A threonine partway along a helix sits at the center of the binding site on this target, a DUF4142 domain-containing protein from Pontibacter. Leucines and valines lie near it, along with a run of glutamines and an asparagine. The binder is a helical minibinder of 83 residues. All structures and binding effects described here are computed predictions, not laboratory measurements.

Target sequence: MKRILIAAFTVSAFTWASCSSDNNTNQQETADTEAATTTDEQSATVAGTDSTLTEDQEQLMQTIAQHSLLQVELGKLAAAKGTTDDVKQYGQEMVQAYTTQLNELQKVAQTYHKDLNVTLGDDYRKYAEDLGKKQGVDFDKEYWKNITDAQKKALDDYDDHLKKITEADATAFGTWARTSGKELRARYEQALAQEQQLDNRL

Starting binder sequence: QFEFSFKDFLFDVLDFLYEMLKDNPDISLEQFEQFLELYKNALEILEETVDEDDENLKKAKKEYEELQEMREDKKEEEEEEDD

Backbone model:
Amino acid sequence: MKRILIAAFTVSAFTWASCSSDNNTNQQETADTEAATTTDEQSATVAGTDSTLTEDQEQLMQTIAQHSLLQVELGKLAAAKGTTDDVKQYGQEMVQAYTTQLNELQKVAQTYHKDLNVTLGDDYRKYAEDLGKKQGVDFDKEYWKNITDAQKKALDDYDDHLKKITEADATAFGTWARTSGKELRARYEQALAQEQQLDNRL
Amino acid sequence: QFEFSFKDFLFDVLDFLYEMLKDNPDISLEQFEQFLELYKNALEILEETVDEDDENLKKAKKEYEELQEMREDKKEEEEEEDD
């Protein structure tokens, strides 16, 4: 009965449980009575960060896109070749979650007049090729290992780039990316637990 | 460049979802509907970015109709026990 599932959770959280709990922002707009209709974003446009991405933001956007695409590719393999319901279902949920994330990232990129380039790098393509050659329990073990390795690498990249994006940089991308990073950390903890459970049974 | 790359990705996801939903009779109706919603959302993005005469888009729309029929068949199977 847990098939409701990371996919439903991820879609809801990505479209914004945190944003929905931000009801004060909606009331703030009505409670301001237009005396302070200039938003902080208009006041911050003097900095020029809302209309263009910094070099660090562009690098993080590419990291997020490449990680998301890898997760979709690995998730498709897990859904097809996983030997347990846990692996198959996690893979299906990753296809849903990271496709949704790429769709949202595409929309964010459009606000900066950027086209999202979604391609696997050579390193990531090799992960998918090597996993595709595995079968049985060896596939399941390699899947969890690849997932946790990729998630850890992506978390390190998130942390490195996000600390260069100050909180005064309240861009649409920066805000979205911080939420995406929290979701990635939650998924990493889940995958690590699954990998540990598989190791304990073998 | 981007439009080519991103739309290819979305078409690949649609192909995956179609095959997965066709080949997985044990999926619950709830899960079927969640993946069908993902299909629809990706299809809407493609409809905004790809010419309506695009052959891959036409195929994806036809497959979406097939998936909707399968959802209804699956829904009827679950309701037979009640009726």

That threonine is the target's T99. The binder approaches the site with F6, F9, V13, F16 and M20 on its first helix, F35, L38 and I45 on its second, and F2 in its N-terminal loop. Every edit is to the binder, and each mutant is built from and compared with the reference, the best design so far, initially the starting sequence.

The first mutant is F6L/Q34K. F6 rests against the target's L102, Q106 and V118, while Q34 only grazes target R3 and Q96. The pair is predicted to weaken binding. L6 keeps only Q106, K34 brushes Q96, and the binder shifts, its F4 forming a backbone hydrogen bond with V118. Leucine probably lacks the reach to cover the nonpolar patch under the ring.

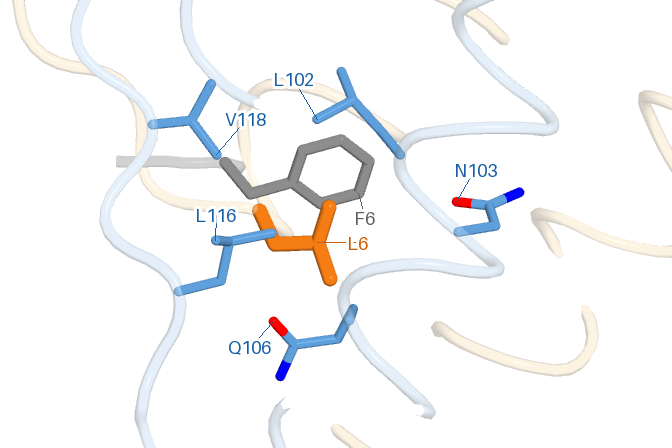
F6L is shown with the old side chain in gray, the new one in orange, and target L102, Q106 and V118 among the residues in blue. In every panel, a dashed line is a polar contact in that particular model; the text goes by what most predictions agree on, which may be fewer bonds.

E30K/F35Y changes a glutamate with no lasting target contact and a phenylalanine that leans on target Q92. It scores below the reference. K30 stays free, while Y35, in a shifted pose, meets target T10 and Q96 and hydrogen-bonds to the latter. Satisfying the added hydroxyl may pull the binder out of a better fit, though the charge reversal could also contribute.

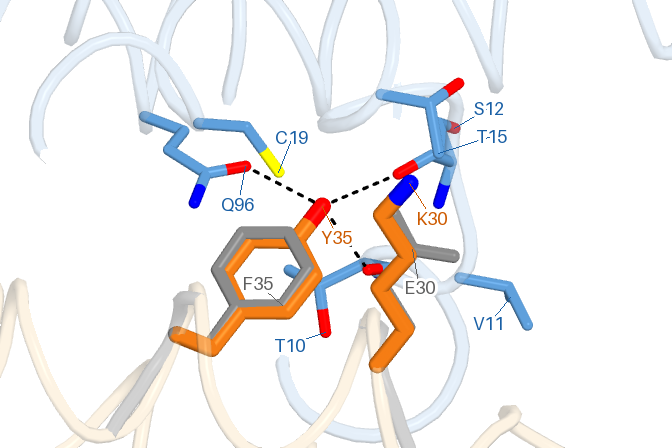
E30K/F35Y appears near target T10 and Q96, with the old binder laid onto the new pose.

In F6L/F16S, the ring on target L102, Q106 and V118 is replaced together with F16, which lies across target K76, A79 and V95. This is expected to hurt badly. No reliable bound arrangement emerges. Removing large nonpolar side chains at two separate points plausibly leaves the first helix too little to hold it in place.

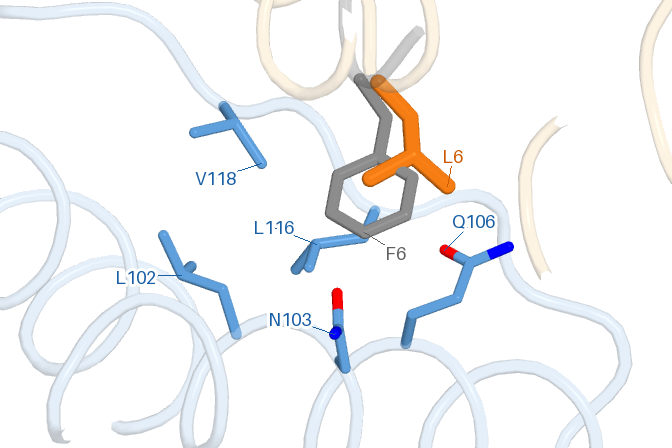
F6L is overlaid on the earlier pose beside target L102, Q106 and V118.

Q31V/Q34Y alters glutamines at the rim, where Q31 skims target Q89 and Q34 skims target R3 and Q96. The model predicts weaker binding. V31 has no steady partner, and Y34 both lies against Q96 and hydrogen-bonds to it. These contacts do not explain the decline.

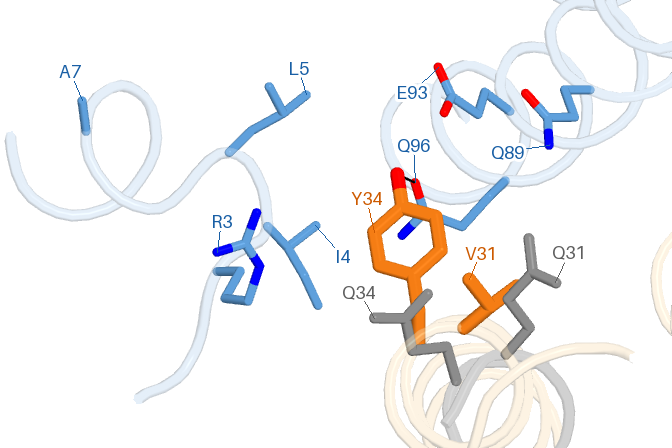
Q31V/Q34Y is drawn with target R3, Q89, E93 and Q96.

Next comes F2Y/M20P, where F2 touches target D115 and M20 touches target Q92. The mutant scores far below the reference and cannot be placed on the target with confidence. Proline is the natural suspect, since it lacks the backbone NH that a helix uses for hydrogen bonding, but its effect is not isolated.

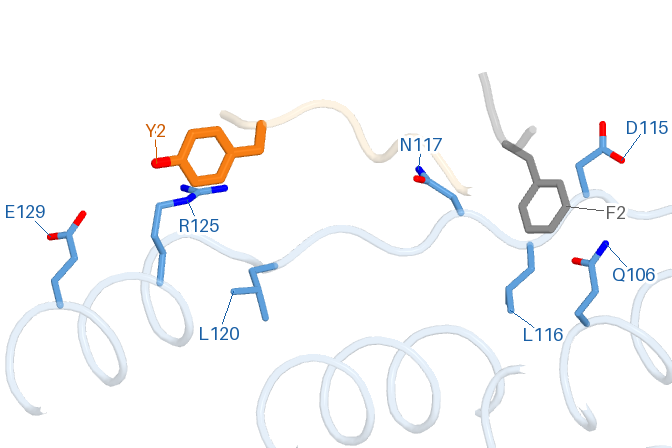
F2Y is superimposed on the earlier pose near target D115, L116 and N117.

F6A/F35Y edits the ring facing target L102, Q106 and V118 and the ring facing target Q92. A large loss of binding is predicted, and the pose is uncertain. Alanine's methyl group would leave most of the space at position 6 empty, which likely adds to any cost of the tyrosine.

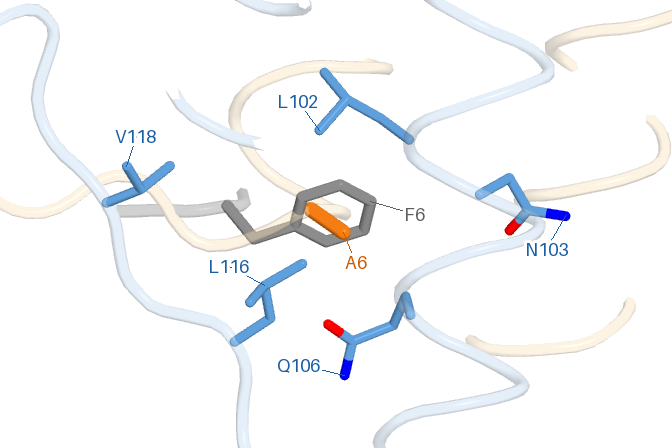
F6A is shown against target L102, Q106 and V118.

F6L/Q31D again changes the residue over target L102, Q106 and V118, now with the glutamine that grazes target Q89. It is predicted to weaken binding greatly. The binder moves, L6 again retains only Q106, and D31 lightly touches the target's F9, T10 and Q89. The repeated loss of L102 and V118 suggests that leucine fits poorly here, while the larger drop than in F6L/Q34K may reflect the different partner edit.

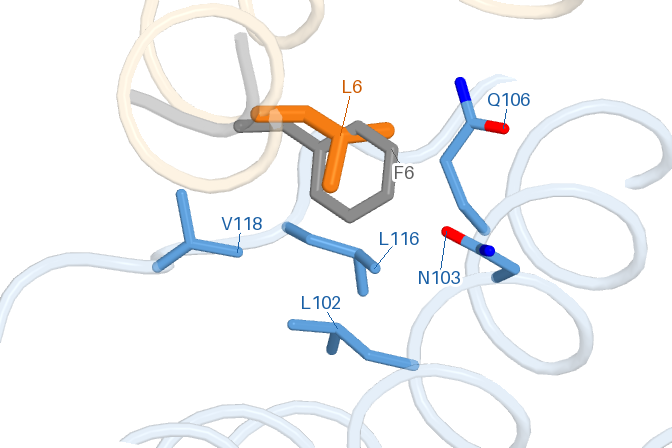
F6L is viewed alongside target L102, Q106, L116 and V118.

With F2Y/F16L, the affected contacts are those of F2 with target D115 and of F16 with target K76, A79 and V95. The result scores far below the reference, with no dependable pose. A flat ring may cover alanine, valine and the hydrocarbon stem of lysine better than leucine can. However, F2Y also appeared in an earlier steep decline, so either edit could be responsible.

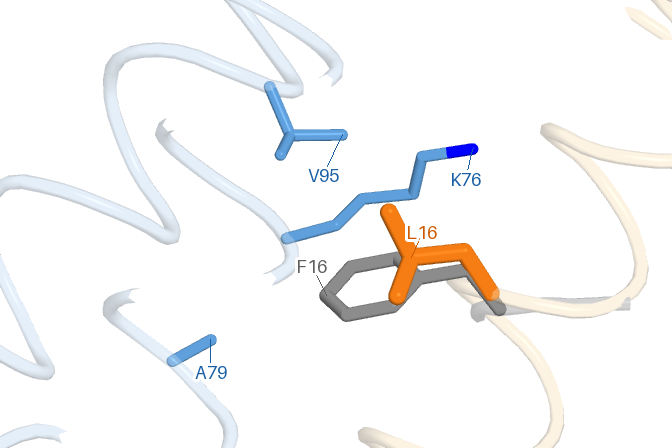
F16L is laid onto the earlier pose with target K76, A79 and V95.

F2P/Q34T replaces the ring on target D115 and the glutamine that skims target R3 and Q96. This pair is predicted to strengthen binding, and it becomes the reference. P2 makes no lasting contact, but the pose adjusts, T34 settles against Q96, and binder F4 gains target T119. Proline may usefully restrict the loop, and compact threonine may fit Q96 more snugly; the two effects cannot be separated.

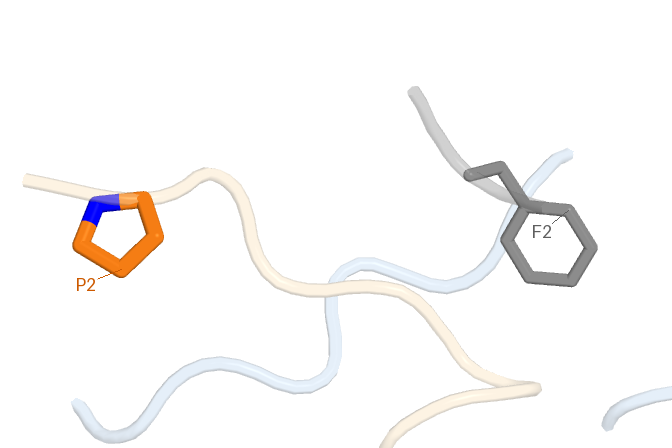
F2P is shown with the old binder laid onto the new pose and no target residue near enough to draw.

In L10A/L38M, L10 has only glancing contact with target T99 and N103, whereas L38 sits on target Q96 and T99. The edits are expected to hurt substantially. M38 keeps both partners, but A10 has none, the binder shifts, and its F9 loses T99. L10 may support the neighboring interface residues, although the more flexible methionine could also unsettle them.

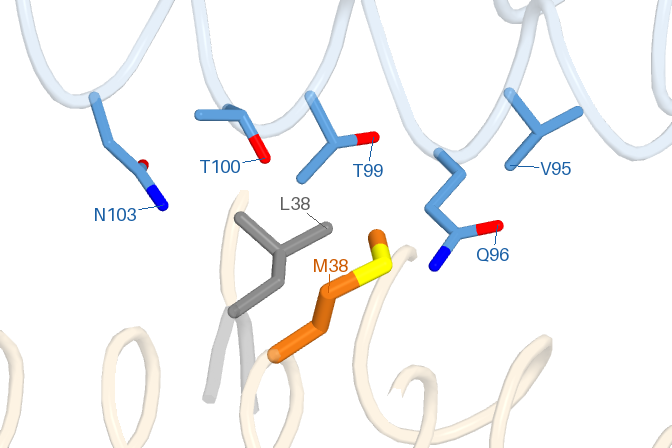
L38M appears beside target Q96, T99 and N103.

F4M/E37D changes a loop residue lying on target V118 and T119 and a second-helix glutamate without a steady partner. It scores above the reference and takes its place, carrying F2P/Q34T along. M4 still touches V118 and makes a backbone hydrogen bond to T119, binder F6 gains contact with V118, and D37 stays off the target. Methionine's flexibility may let the two loops sit together more comfortably, though E37D cannot be excluded as a contributor.

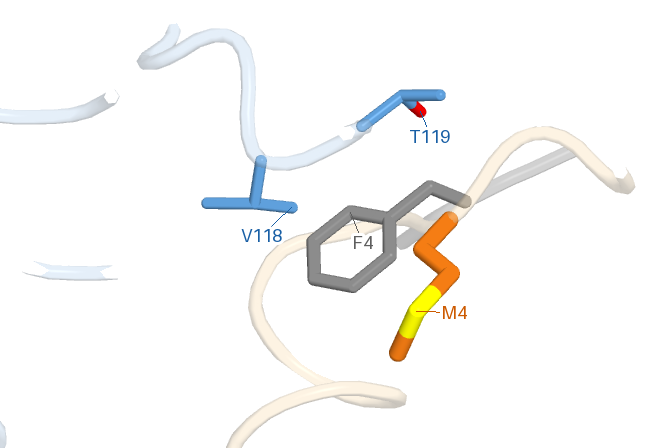
F4M is drawn with target V118 and T119.

F6M/K75R follows. F6 now spans target L102, Q106, L116 and V118, and K75, on the third helix, has no stable contact. Binding is predicted to weaken. M6 holds all but V118, and R75 remains uninvolved. In the shifted pose, binder E3 meets target N117 and binder M4 forms a backbone hydrogen bond with V118. These additions apparently fail to make up for the ring's breadth.

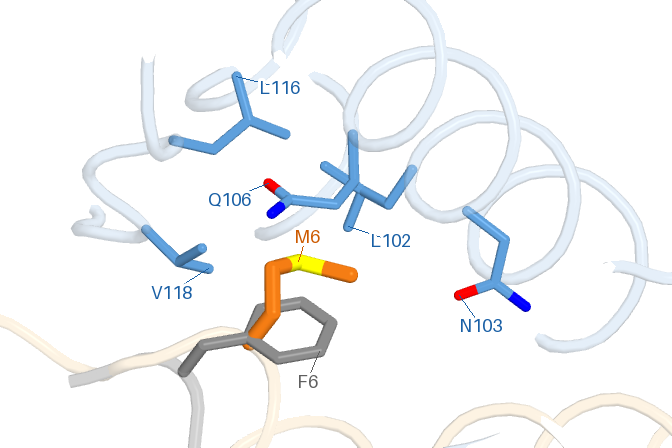
F6M is seen among target L102, Q106, L116 and V118.

F9L/T49Q edits a ring surrounded by target L69, V72, T99, L102 and V118, plus a second-helix threonine with no regular partner. This mutant scores far below the reference. The pose changes, L9 reaches only L69 and L102, and Q49 just brushes target Q106. The smaller side chain probably underfills the most hydrophobic part of the site.

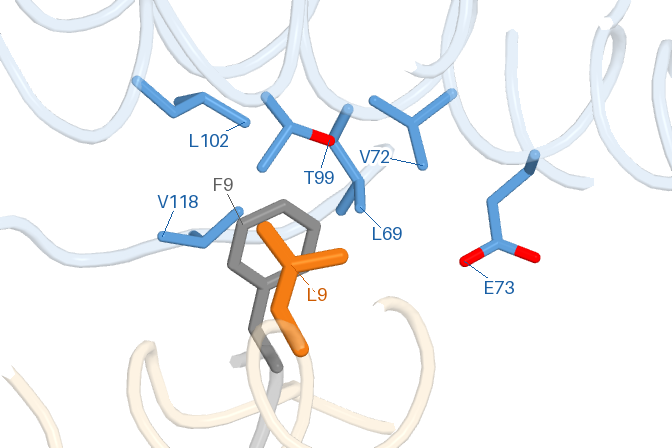
F9L is shown with target L69, V72, T99, L102 and V118.

Both residues edited in T34N/L38F rest on target Q96, and L38 also reaches target T99. Predicted binding is essentially unchanged, so the reference stays. N34 hydrogen-bonds to Q96, and F38 keeps the leucine's partners. There seems to be room for a ring at position 38 in this setting, unless the two edits offset each other.

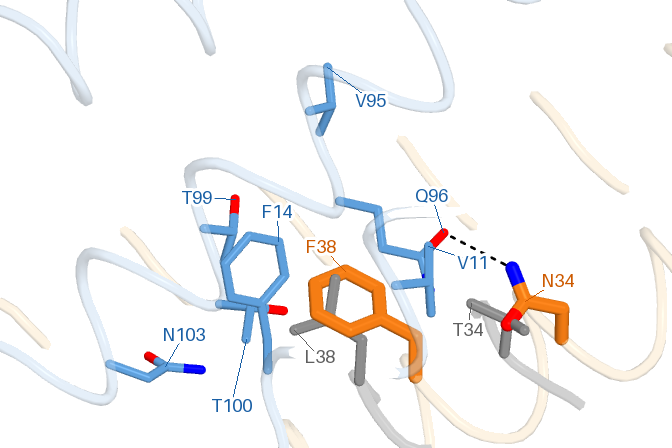
T34N/L38F appears with target V95, Q96, T99 and T100.

F6Q/I45M replaces the ring over target L102, Q106, L116 and V118 and the isoleucine against target N103 and K107. It is expected to hurt severely, and no trustworthy pose is found. A polar amide likely suits the leucine and valine patch poorly, while the share due to I45M is unknown.

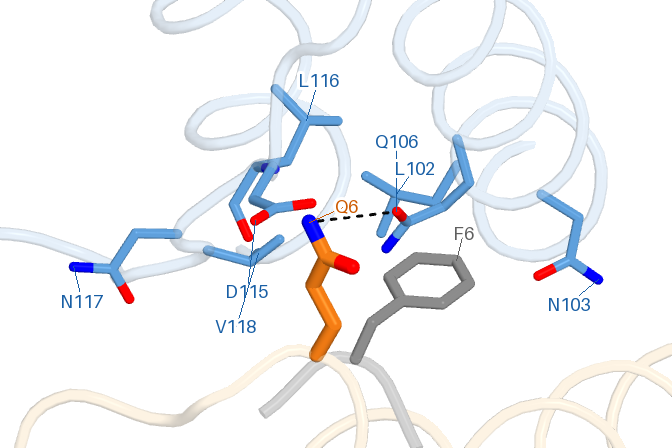
F6Q is drawn near target L102, Q106, L116 and V118.

V13L/L38F enlarges two residues that touch target T99, with L38 also on target Q96. The model predicts much weaker binding and gives no reliable placement. Since L38F was tolerated alongside T34N, the likely trouble is V13L, or the combined bulk crowding T99.

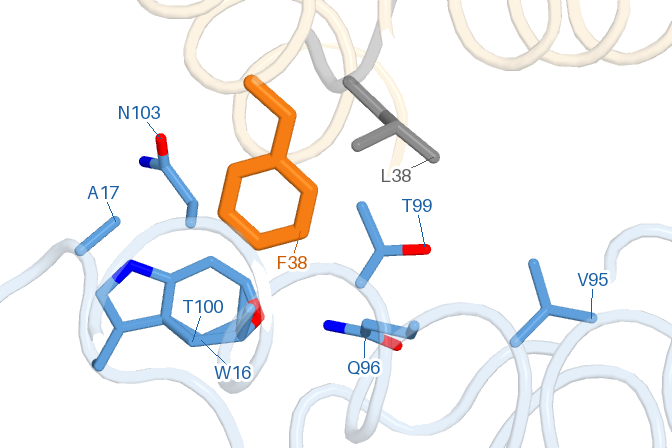
L38F is shown beside target Q96, T99 and T100.

D26N/E81D changes a loop aspartate and a third-helix glutamate, neither in steady contact with the target. It scores about level with the reference and is not kept. The new residues are equally unengaged, as is reasonable for mild edits outside the interface.

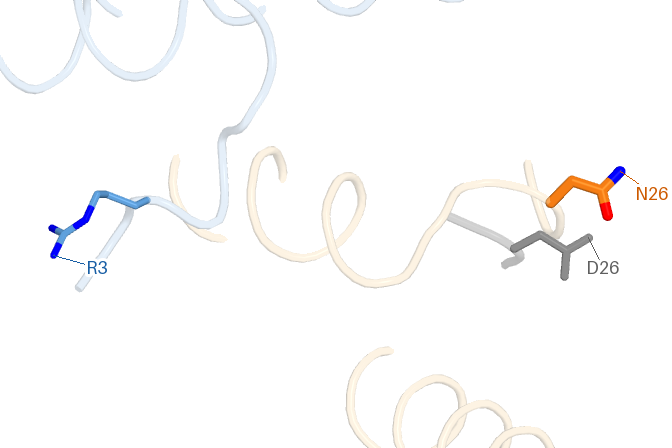
D26N is pictured with target R3.

In P2Y/L38F, the proline only grazes target T119, and the leucine lies on target Q96 and T99. The pair is predicted to weaken binding sharply. Y2 reaches target L69 and L120 and makes backbone hydrogen bonds with T119 and L120, binder M4 gains one with target V118, and F38 keeps the leucine's partners. Yet the binder shifts, its F6 losing V118 and its T34 losing Q96. The new loop contacts may come at the expense of how the helices are seated.

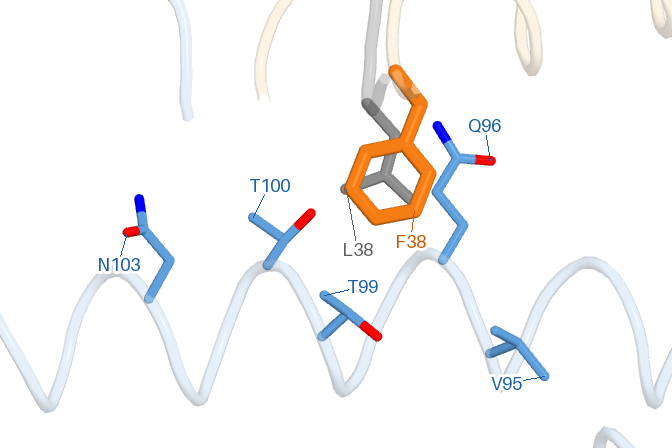
L38F is viewed with target V95, Q96, T99 and N103.

The best design overall is F2P/F4M/Q34T/E37D, which scores above the starting binder and has a confidently predicted interface.

Final binder sequence: QPEMSFKDFLFDVLDFLYEMLKDNPDISLEQFETFLDLYKNALEILEETVDEDDENLKKAKKEYEELQEMREDKKEEEEEEDD

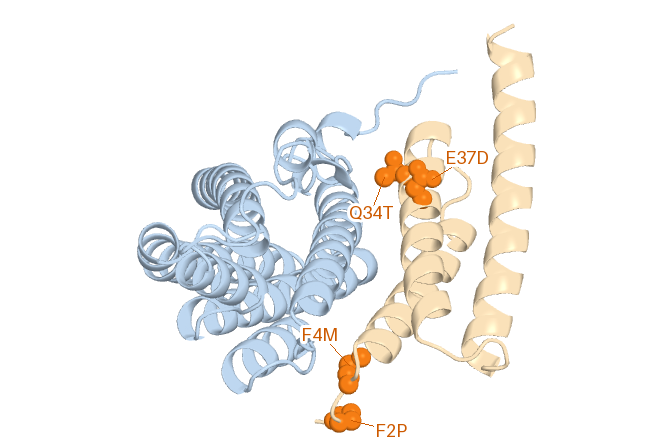
The whole final complex has the target in pale blue, the binder in pale orange, and the side chains that differ from the start as orange spheres.

The predictions favor a binder whose first helix presents broad aromatic side chains: F6 over target L102, Q106, L116 and V118, F9 among target L69, V72, T99, L102 and V118, and F16 across target K76, A79 and V95. Because every edit came with a partner, these assignments are inferences, best supported at position 6, where all mutants carrying leucine, methionine, alanine or glutamine score lower. Around target T99, the favored arrangement keeps the binder's small V13 and nonpolar L38, with L10 nearby. Binder M20, T34 and F35 lie along target Q92 and Q96, and binder I45 meets target N103 and K107. In the N-terminal loop, the preferred design has proline at position 2 and methionine at position 4, the latter beside target V118 and T119.

The predictions argue against shrinking the first helix's rings or making them polar, putting proline into that helix, and enlarging positions 13 and 38 together. They also give little reward for extra hydrogen bonds that come with a loss of the existing nonpolar contacts.